A protein surface that mixes hydrophobic side chains, charged groups and exposed backbone sets a binder a chemical problem. Covering the hydrophobic parts is favorable, but every polar group that loses its water needs a new partner. Here the surface belonged to a rhodanese-like domain-containing protein from Gammaproteobacteria, and the binder was a nanobody of 121 residues.

Target sequence: MLKSVSDLVAEARAHLRCVDAATALAEIKDNGGTIIDVRELVEVHNLAAPRSLHIPRGILEMKLPEVVSDADHPLYVHCATGGRATLAAQQLQKLGYTQVAVVTCPVARVKEEQELFGD

Starting nanobody: QVQLVESGGRLVQTGGSLRLSCAASGDTPGVYEMGWFRQAPGKEREFVAAIDLVVGTTYYADSVAGRFTISRDNAKNTVALQMNSLKPEDTAIYYCAAISVRSRFGKYAYWGQGTQVTVSS

Modelled complex:
Amino acid sequence: MLKSVSDLVAEARAHLRCVDAATALAEIKDNGGTIIDVRELVEVHNLAAPRSLHIPRGILEMKLPEVVSDADHPLYVHCATGGRATLAAQQLQKLGYTQVAVVTCPVARVKEEQELFGD
Amino acid sequence: QVQLVESGGRLVQTGGSLRLSCAASGDTPGVYEMGWFRQAPGKEREFVAAIDLVVGTTYYADSVAGRFTISRDNAKNTVALQMNSLKPEDTAIYYCAAISVRSRFGKYAYWGQGTQVTVSS
Repeated sequence: MLKSVSDLVAEARAHLRCVDAATALAEIKDNGGTIIDVRELVEVHNLAAPRSLHIPRGILEMKLPEVVSDADHPLYVHCATGGRATLAAQQLQKLGYTQVAVVTCPVARVKEEQELFGD
Repeated sequence: QVQLVESGGRLVQTGGSLRLSCAASGDTPGVYEMGWFRQAPGKEREFVAAIDLVVGTTYYADSVAGRFTISRDNAKNTVALQMNSLKPEDTAIYYCAAISVRSRFGKYAYWGQGTQVTVSS
């Protein structure tokens, strides 16, 4: 019997900080952190999160350290609805990043908040 | 910090082609997107094209789509803008710009000094 994906995500979230999109962007305004979209390329083409650094989940651990070498750099991970982002964030903690949060809002909400972000 | 130097701007005739280049130096590992903007006399600076340096996705303004191509030379930390079918309306100073993990949230924080492109009839 396979474990459910919702149970797997719930187990991972027990040790992760979860925030909504508005909170994530408010924090980024103060701390200069990076919001990461782990969706597949075709999903981003269909509905972009325009201020997110896009790294598909399948290459995240190989690529992120190339651009974010500081373990203490604040990271906010999102996907379409939060499930993939949760599993990705778990791996980033294992990689050594000390300030990782999961954005649990649907990506449409993430996009809306990014469009309202003040420069 | 990141330094950007454009080259390749010059006078060309309508219908001609031109390739601009932008070389990045300094703290480049954190740079994840590079782009081109342009500013014509008396107008606001406008977006032209961008390339995501992690996965290679390209973006274009509607006014240049199909005519301009942005690309990256992986061996040289250089981004290029190939401009074909040039029109007098493309006359502007072209600026290279970059986004880094050290930039303000998704904002182009590093800018070159610009290179002049003039398209004559």

Nothing was measured in a laboratory: the structures were predicted, and each effect was judged from the computed interface. Residues are numbered sequentially along each chain, not by an antibody scheme. All mutations were in the nanobody, and each trial was made on, and compared with, the best design so far, called the template.

## Trial 1: V54N/F105Q

V54, in CDR2, rested against the target's I55 and K63. F105, in CDR3, lay among the target's L25, I28, I35, R51, Q114 and F117, and its backbone hydrogen-bonded to R51. V54N/F105Q left the predicted hold on the target far looser, and the starting design remained the template.

The variant could not be placed on the target with confidence. Both mutations put a polar amide where a hydrophobic side chain had packed, which probably made those positions costlier to bury. Their separate shares of the loss were unknown.

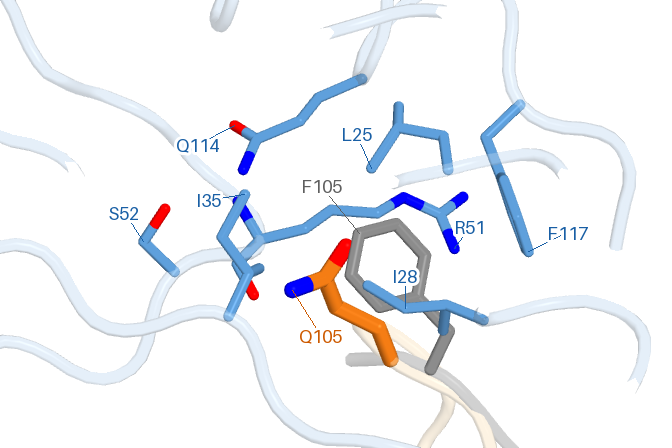
F105Q, laid onto the earlier pose, is shown near the target's L25, I28, I35, R51 and F117, with the old side chain gray, the new one orange and target residues blue. In every panel, a dashed line is a polar contact in that particular model; only those that persist from model to model count as bonds in the text.

## Trial 2: P29R

P29, in CDR1, only grazed the target's E66 and V67. The computed binding call for P29R was essentially no change, so the template stood.

Arginine made the same marginal contacts, with no salt bridge to E66. The pose shifted, bringing the binder's T57 against the target's L41 and breaking a hydrogen bond from the binder's R104 to the backbone of target D119. Position 29 seemed too peripheral for its charge to matter much.

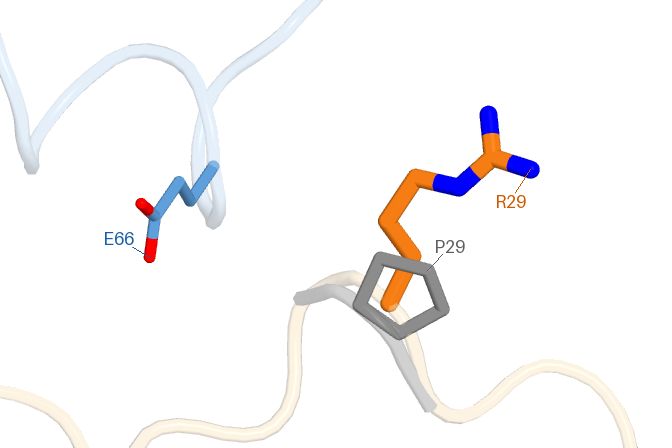
P29R is shown beside the target's E66.

## Trial 3: F105E

The ring of F105 occupied the largely hydrophobic patch around the target's L25, I28, I35 and F117. F105E was likely a setback for predicted binding and was not kept.

No reliable pose emerged. Although the target's R51 offered a positive charge nearby, a carboxylate is expensive to strip of water, and it probably could not replace a ring among so many nonpolar neighbors.

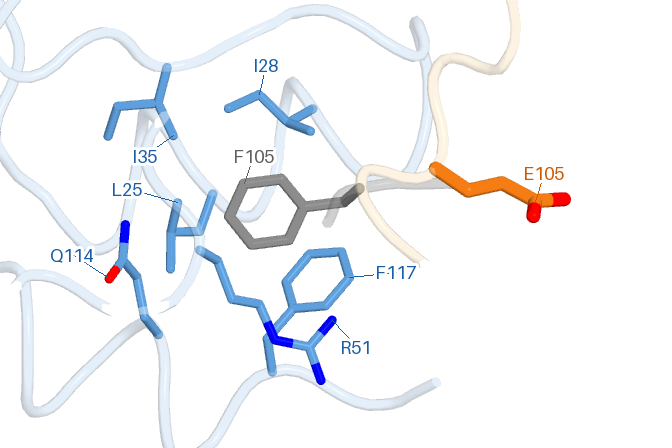
F105E, laid onto the earlier pose, is shown with the target's L25, I28, I35, R51, Q114 and F117.

## Trial 4: Y32N/T57R

Y32, in CDR1, leaned on the target's L53, while T57, in CDR2, just reached the target's L41. Modelling Y32N/T57R suggested much poorer binding, and the pair was discarded.

The position of the nanobody became uncertain. Asparagine may have been too small and polar to cover L53, or the long, charged arginine may have crowded the surface near L41. The trial could not distinguish these explanations.

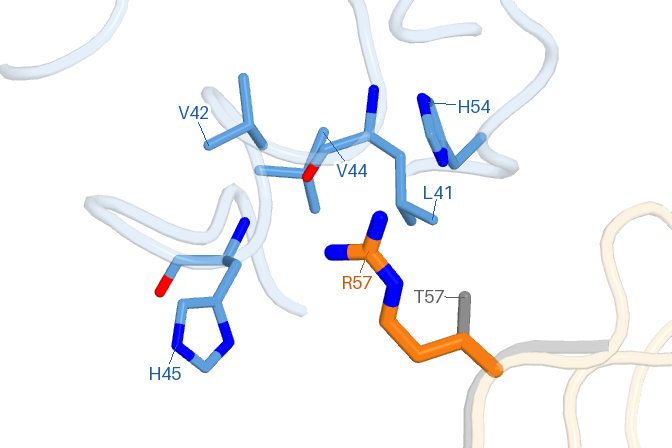
T57R, laid onto the earlier pose, is shown near the target's L41, V42, V44, H45 and H54.

## Trial 5: G30L/Y32F

G30, in CDR1, lay at the edge of contact with the target's V67, and Y32 packed against the target's L53. G30L/Y32F left the modelled grip far weaker, so the template was unchanged.

Again there was no trustworthy complex to inspect. Phenylalanine kept the ring but removed the hydroxyl, and leucine added bulk where glycine may have permitted an unusual backbone turn. Either could have been responsible.

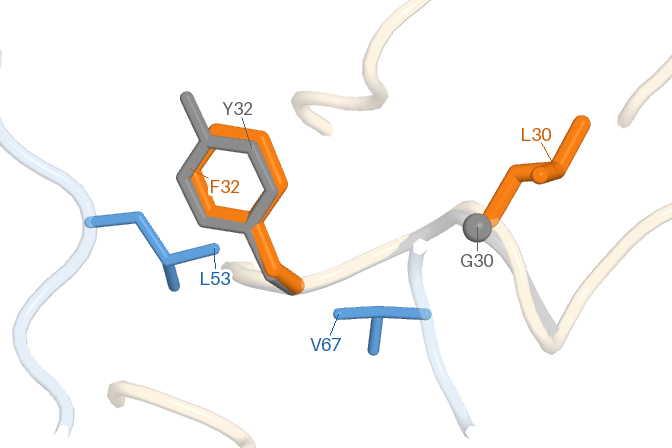
Y32F and G30L, laid onto the earlier pose, are shown with the target's L53 and V67.

## Trial 6: V54G/G106Q

V54 packed against the target's I55 and K63, and G106, in CDR3, brushed the target's R51. The predicted call for V54G/G106Q was a large loss, and neither mutation was retained.

The model settled on no convincing arrangement. Glycine at 54 removed the packing side chain altogether, while glutamine at 106 may have crowded or restricted the loop. Both replacements of V54 had now fared badly, though each came with a second mutation.

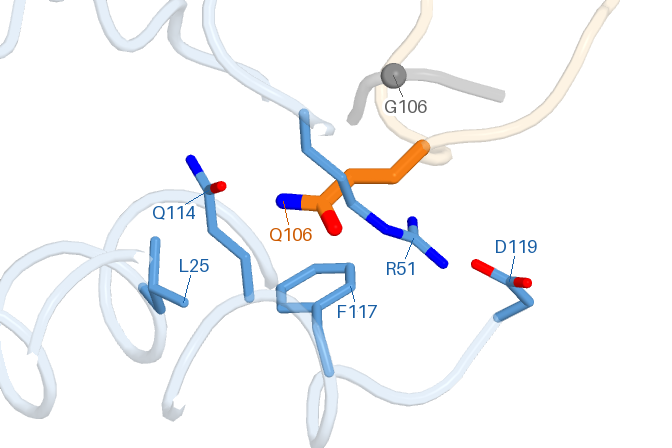
G106Q, laid onto the earlier pose, is shown near the target's L25, R51, Q114, F117 and D119.

## Trial 7: P29D/F105I

P29 sat loosely beside the target's E66 and V67, while F105 reached across the patch from the target's L25 to F117. P29D/F105I was likely an improvement in predicted binding, and it became the template.

D29 remained as peripheral as the proline. I105 kept the packing on the target's I28, R51 and F117 and the backbone hydrogen bond to R51, but no longer reached L25, I35 or Q114. The binder's V54 also gained contact with the target's V67. A smaller hydrophobic side chain may have let the nanobody seat more comfortably, although the aspartate could also have contributed.

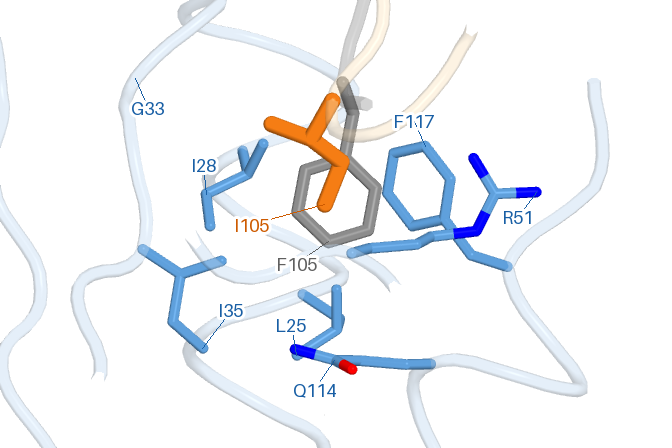
F105I is shown among the target's L25, I28, I35, R51 and F117.

## Trial 8: I105E

I105 rested on the target's I28, R51 and F117, with its backbone bonded to R51. The calculation for I105E suggested poorer binding, and isoleucine stayed.

Glutamate gave up those contacts and only skimmed the target's I28 and K29. In the shifted pose, the binder's Y32 and D52 hydrogen-bonded to the backbone of target R51 and H54, respectively, and the binder's F37 took over from R104 in packing on target D119. These gains did not compensate. As in trial 3, the hydrophobic patch appeared unsuited to a carboxylate.

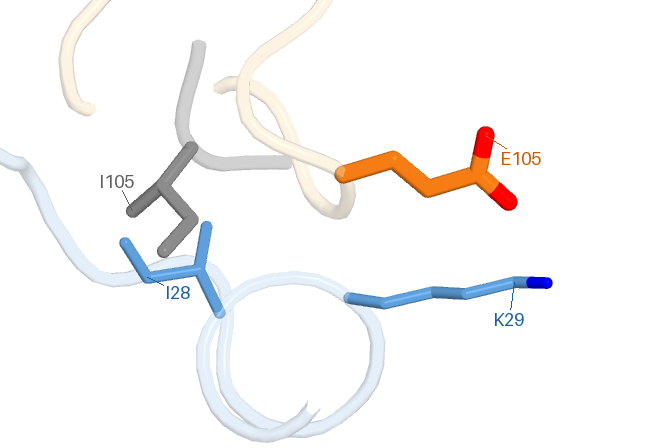
I105E is shown near the target's I28 and K29, with the old binder laid onto the new pose.

## Trial 9: D52Q/K107R

D52, in CDR2, made only slight contact with the target's H54, and K107, in CDR3, lay against the target's D119. D52Q/K107R left the predicted hold tighter, and both mutations entered the template.

Q52 hydrogen-bonded to the backbone of the target's S52 and H54 and packed on L53 and H54. R107 covered the target's F117 as well as D119. As the pose shifted, the binder's Y32 bonded to the backbone of target R51, framework residue F37 met target D119, and the binder's V55 met target H54. Packing was lost between binder V54 and target V67, binder R104 and target D119, and binder I105 and target I28.

Glutamine is longer than aspartate and can both donate and accept hydrogen bonds, which plausibly suited the exposed backbone. Arginine's broad, flat end may also have helped, and the two effects were not separated.

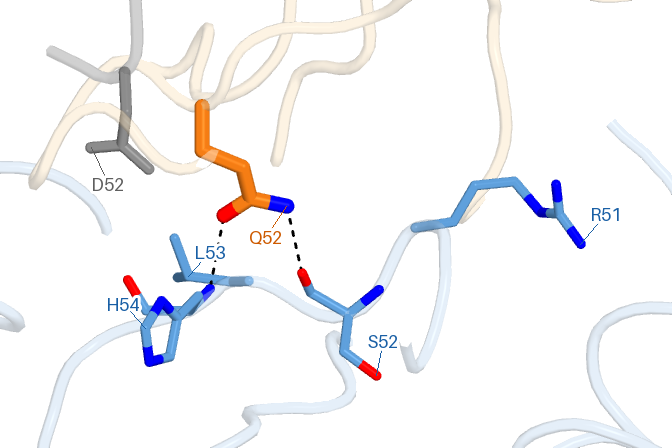
D52Q is shown with the target's R51, S52, L53 and H54.

## Trial 10: L53K

The binder's L53, in CDR2, had no persistent contact with the target. The computed call for L53K was a gain, and it was carried forward.

Lysine made no lasting contact either. The binder's V55 lost its packing on target H54, and its R104 lost a hydrogen bond to target H73, so the contacts did not explain the result. A side chain left in water may simply have been better as a polar one.

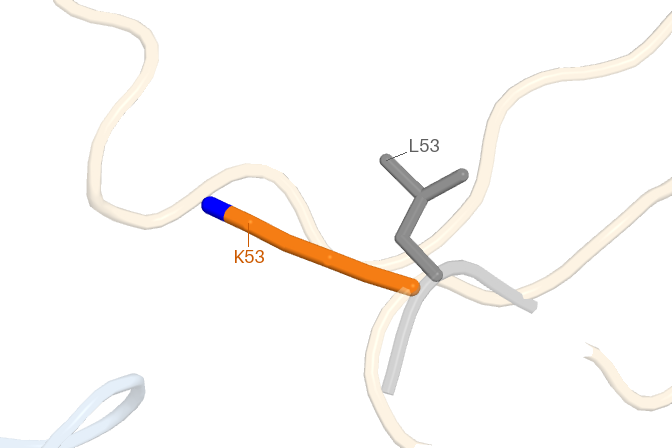
L53K is shown with no target residue close enough to be drawn.

## Trial 11: V55E

V55, in CDR2, packed against the target's P56. V55E was likely a step backward in modelled binding, so valine was retained.

Glutamate touched both P56 and I59 of the target, while the binder's V101 lost contact with target T34. The longer reach brought a charge beside nonpolar side chains that could not pair with it, which probably cost more than the extra packing returned.

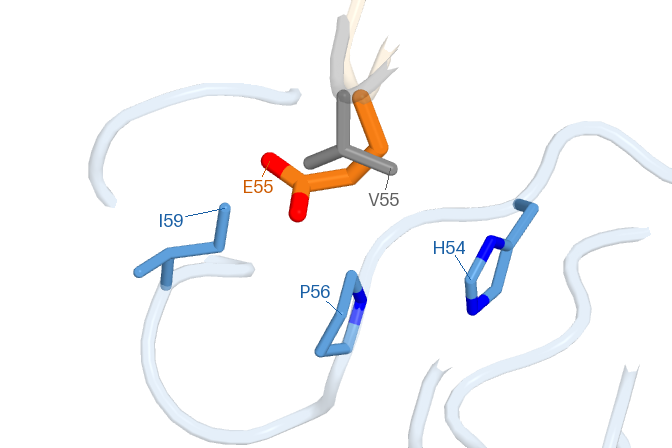
V55E is shown with the target's H54, P56 and I59.

## Trial 12: T57S/I105F

T57 now packed on the target's L41 and H54 and hydrogen-bonded to H54, whereas I105 had only glancing contact with the target's I28 and G32. Modelling T57S/I105F suggested weaker binding, and the template was kept.

Serine preserved the hydrogen bond but, lacking threonine's methyl group, lost the packing. Phenylalanine returned to its old patch, touching the target's L25, I28, I35, R51, S52, Q114 and F117. The binder's V55 regained target H54 and its R104 bonded to the backbone of target K29, but its Y108 left target R51. The missing methyl, displacement of Y108 by the ring, or both may have outweighed the refilled patch.

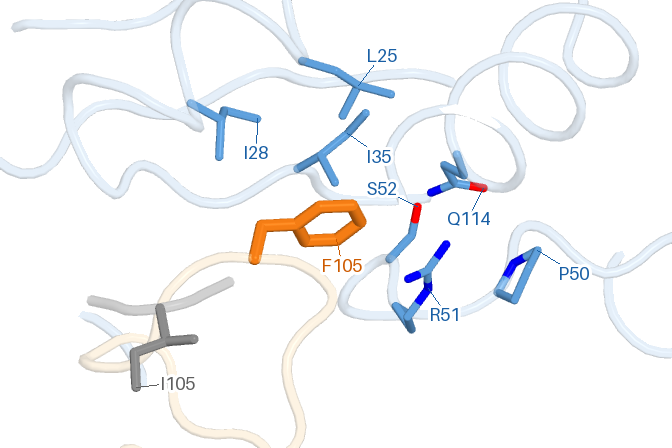
I105F is shown among the target's L25, I28, I35, R51 and Q114, with the old binder laid onto the new pose.

## Trial 13: Q52S/V101L

Q52 held the backbone of the target's S52 and H54 and packed on L53 and H54. V101, in CDR3, sat against the target's T34, V67 and V68. Q52S/V101L left the expected hold far looser and was set aside.

The binder's new serine lost the hydrogen bonds and scarcely reached the target's L53 and H54. Leucine kept valine's contacts and added the target's H73, while the binder's Y108 again left target R51. The lost backbone bonds offered the simplest explanation, but the larger leucine might also have displaced CDR3.

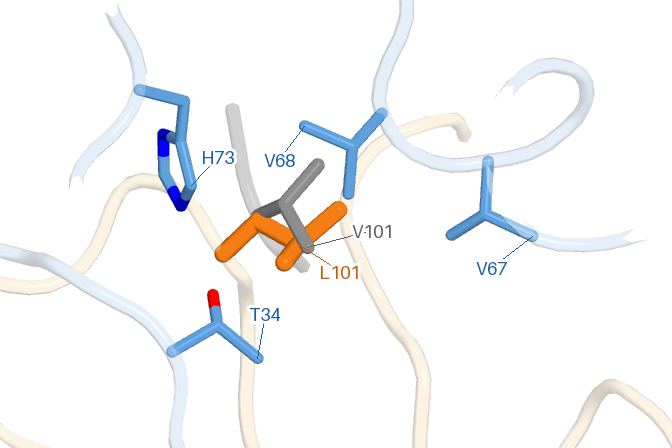
V101L is shown with the target's T34, V67, V68 and H73.

## Trial 14: G30S/Y108R

G30 lay just within reach of the target's V67, and Y108, in CDR3, packed on the target's R51 and D119. The predicted call for G30S/Y108R was a large loss, and the template stood.

Neither new residue held a stable contact. The binder's Y32 and I99 also lost their interactions with target R51, and its F37 came away from target D119. Replacing an aromatic ring with a positive charge beside R51 may have disrupted this whole cluster, though the loss of glycine could not be excluded as a cause.

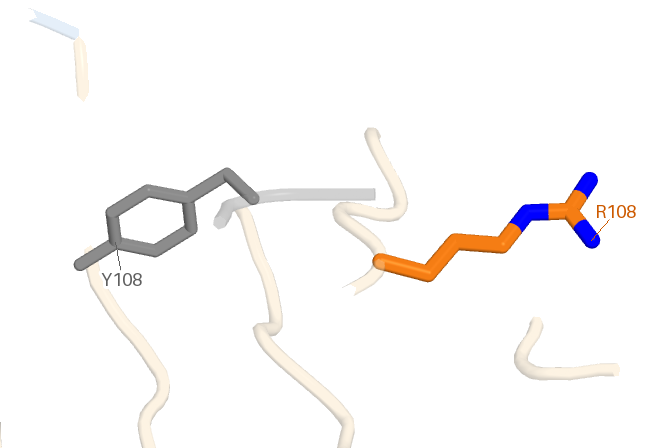
Y108R is shown with the old binder laid onto the new pose and no target residue close enough to be drawn.

## Trial 15: D29T/R104K

D29 grazed the target's E66 and V67, and R104, in CDR3, brushed the target's N31 and G32. D29T/R104K was likely a wash for predicted binding and was not adopted.

Threonine remained peripheral. Lysine formed a salt bridge with the target's D70 and packed on H73. An ion pair at the edge of an interface competes with water, which may explain why it brought no clear benefit.

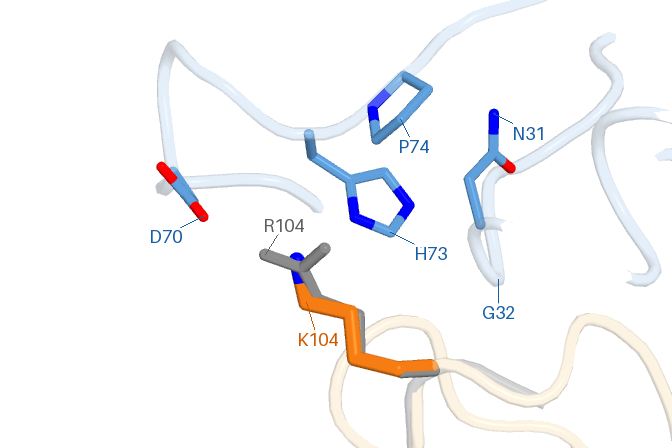
R104K is shown with the target's N31, G32, D70, H73 and P74.

## Trial 16: R102A

R102, in CDR3, made only a light contact with the target's S69. The calculation for R102A suggested about the same binding, so arginine remained.

Alanine had no steady contact, and the binder's R104 regained a hydrogen bond to target H73. The long side chain at 102 apparently contributed little.

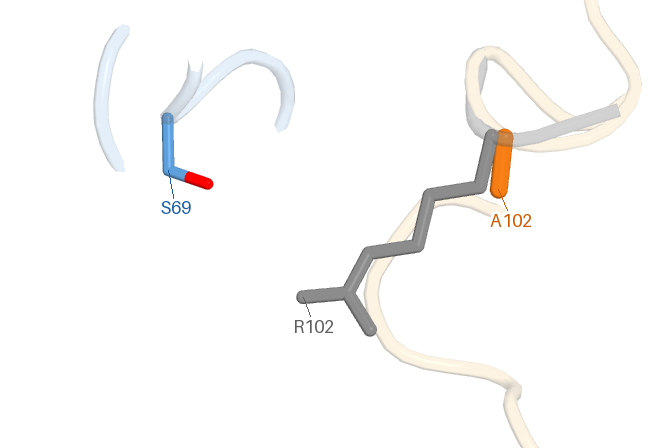
R102A is shown beside the target's S69.

## The final design

The best design was the template from trial 10, carrying P29D/D52Q/L53K/F105I/K107R. It was predicted to bind far better than the starting nanobody, and its interface was modelled with confidence.

Final nanobody: QVQLVESGGRLVQTGGSLRLSCAASGDTDGVYEMGWFRQAPGKEREFVAAIQKVVGTTYYADSVAGRFTISRDNAKNTVALQMNSLKPEDTAIYYCAAISVRSRIGRYAYWGQGTQVTVSS

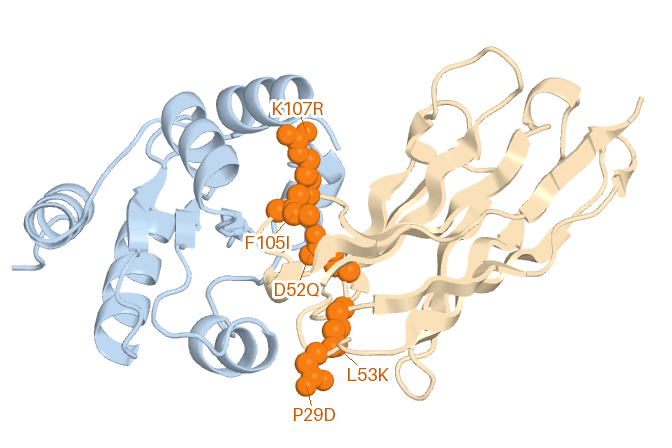
The whole final complex is shown with the target pale blue, the binder pale orange and the side chains that differ from the start as orange spheres.

## What the target asks of a binder

The predictions favored a binder that satisfied the target's exposed backbone from R51 to H54 and packed around it. The binder's Q52 and Y32 supplied the backbone hydrogen bonds, calling for a long, neutral amide at 52 and an aromatic residue with a hydroxyl at 32. Its T57 combined a hydrogen bond to target H54 with packing on L41 and H54.

Around this center, the favored design used compact hydrophobic side chains: binder V54 on target I55 and K63, V55 on target P56, V101 on target T34, V67 and V68, and I99 on target R51. Aromatic residues extended the surface, with binder Y59 on target V44 and A48, Y108 on target R51 and D119, and F37 on target D119. The binder's R107 packed on target F117 and D119 and bonded to the backbone of F117. Many of these preferences rested on paired mutations or on the final structure alone.

Binder position 105 did best with isoleucine, though that was never tested alone and its contacts became slight. Lysine was preferred to leucine at the noncontacting position 53, and positions 29, 102 and 104 tolerated the changes tried. The predictions argued most directly against glutamate at 55 or 105. More tentatively, they argued against shortening Q52 or T57, giving up V54 or the tyrosines at 32 and 108, and replacing the glycines at 30 and 106. Extra contacts alone did not ensure stronger predicted binding.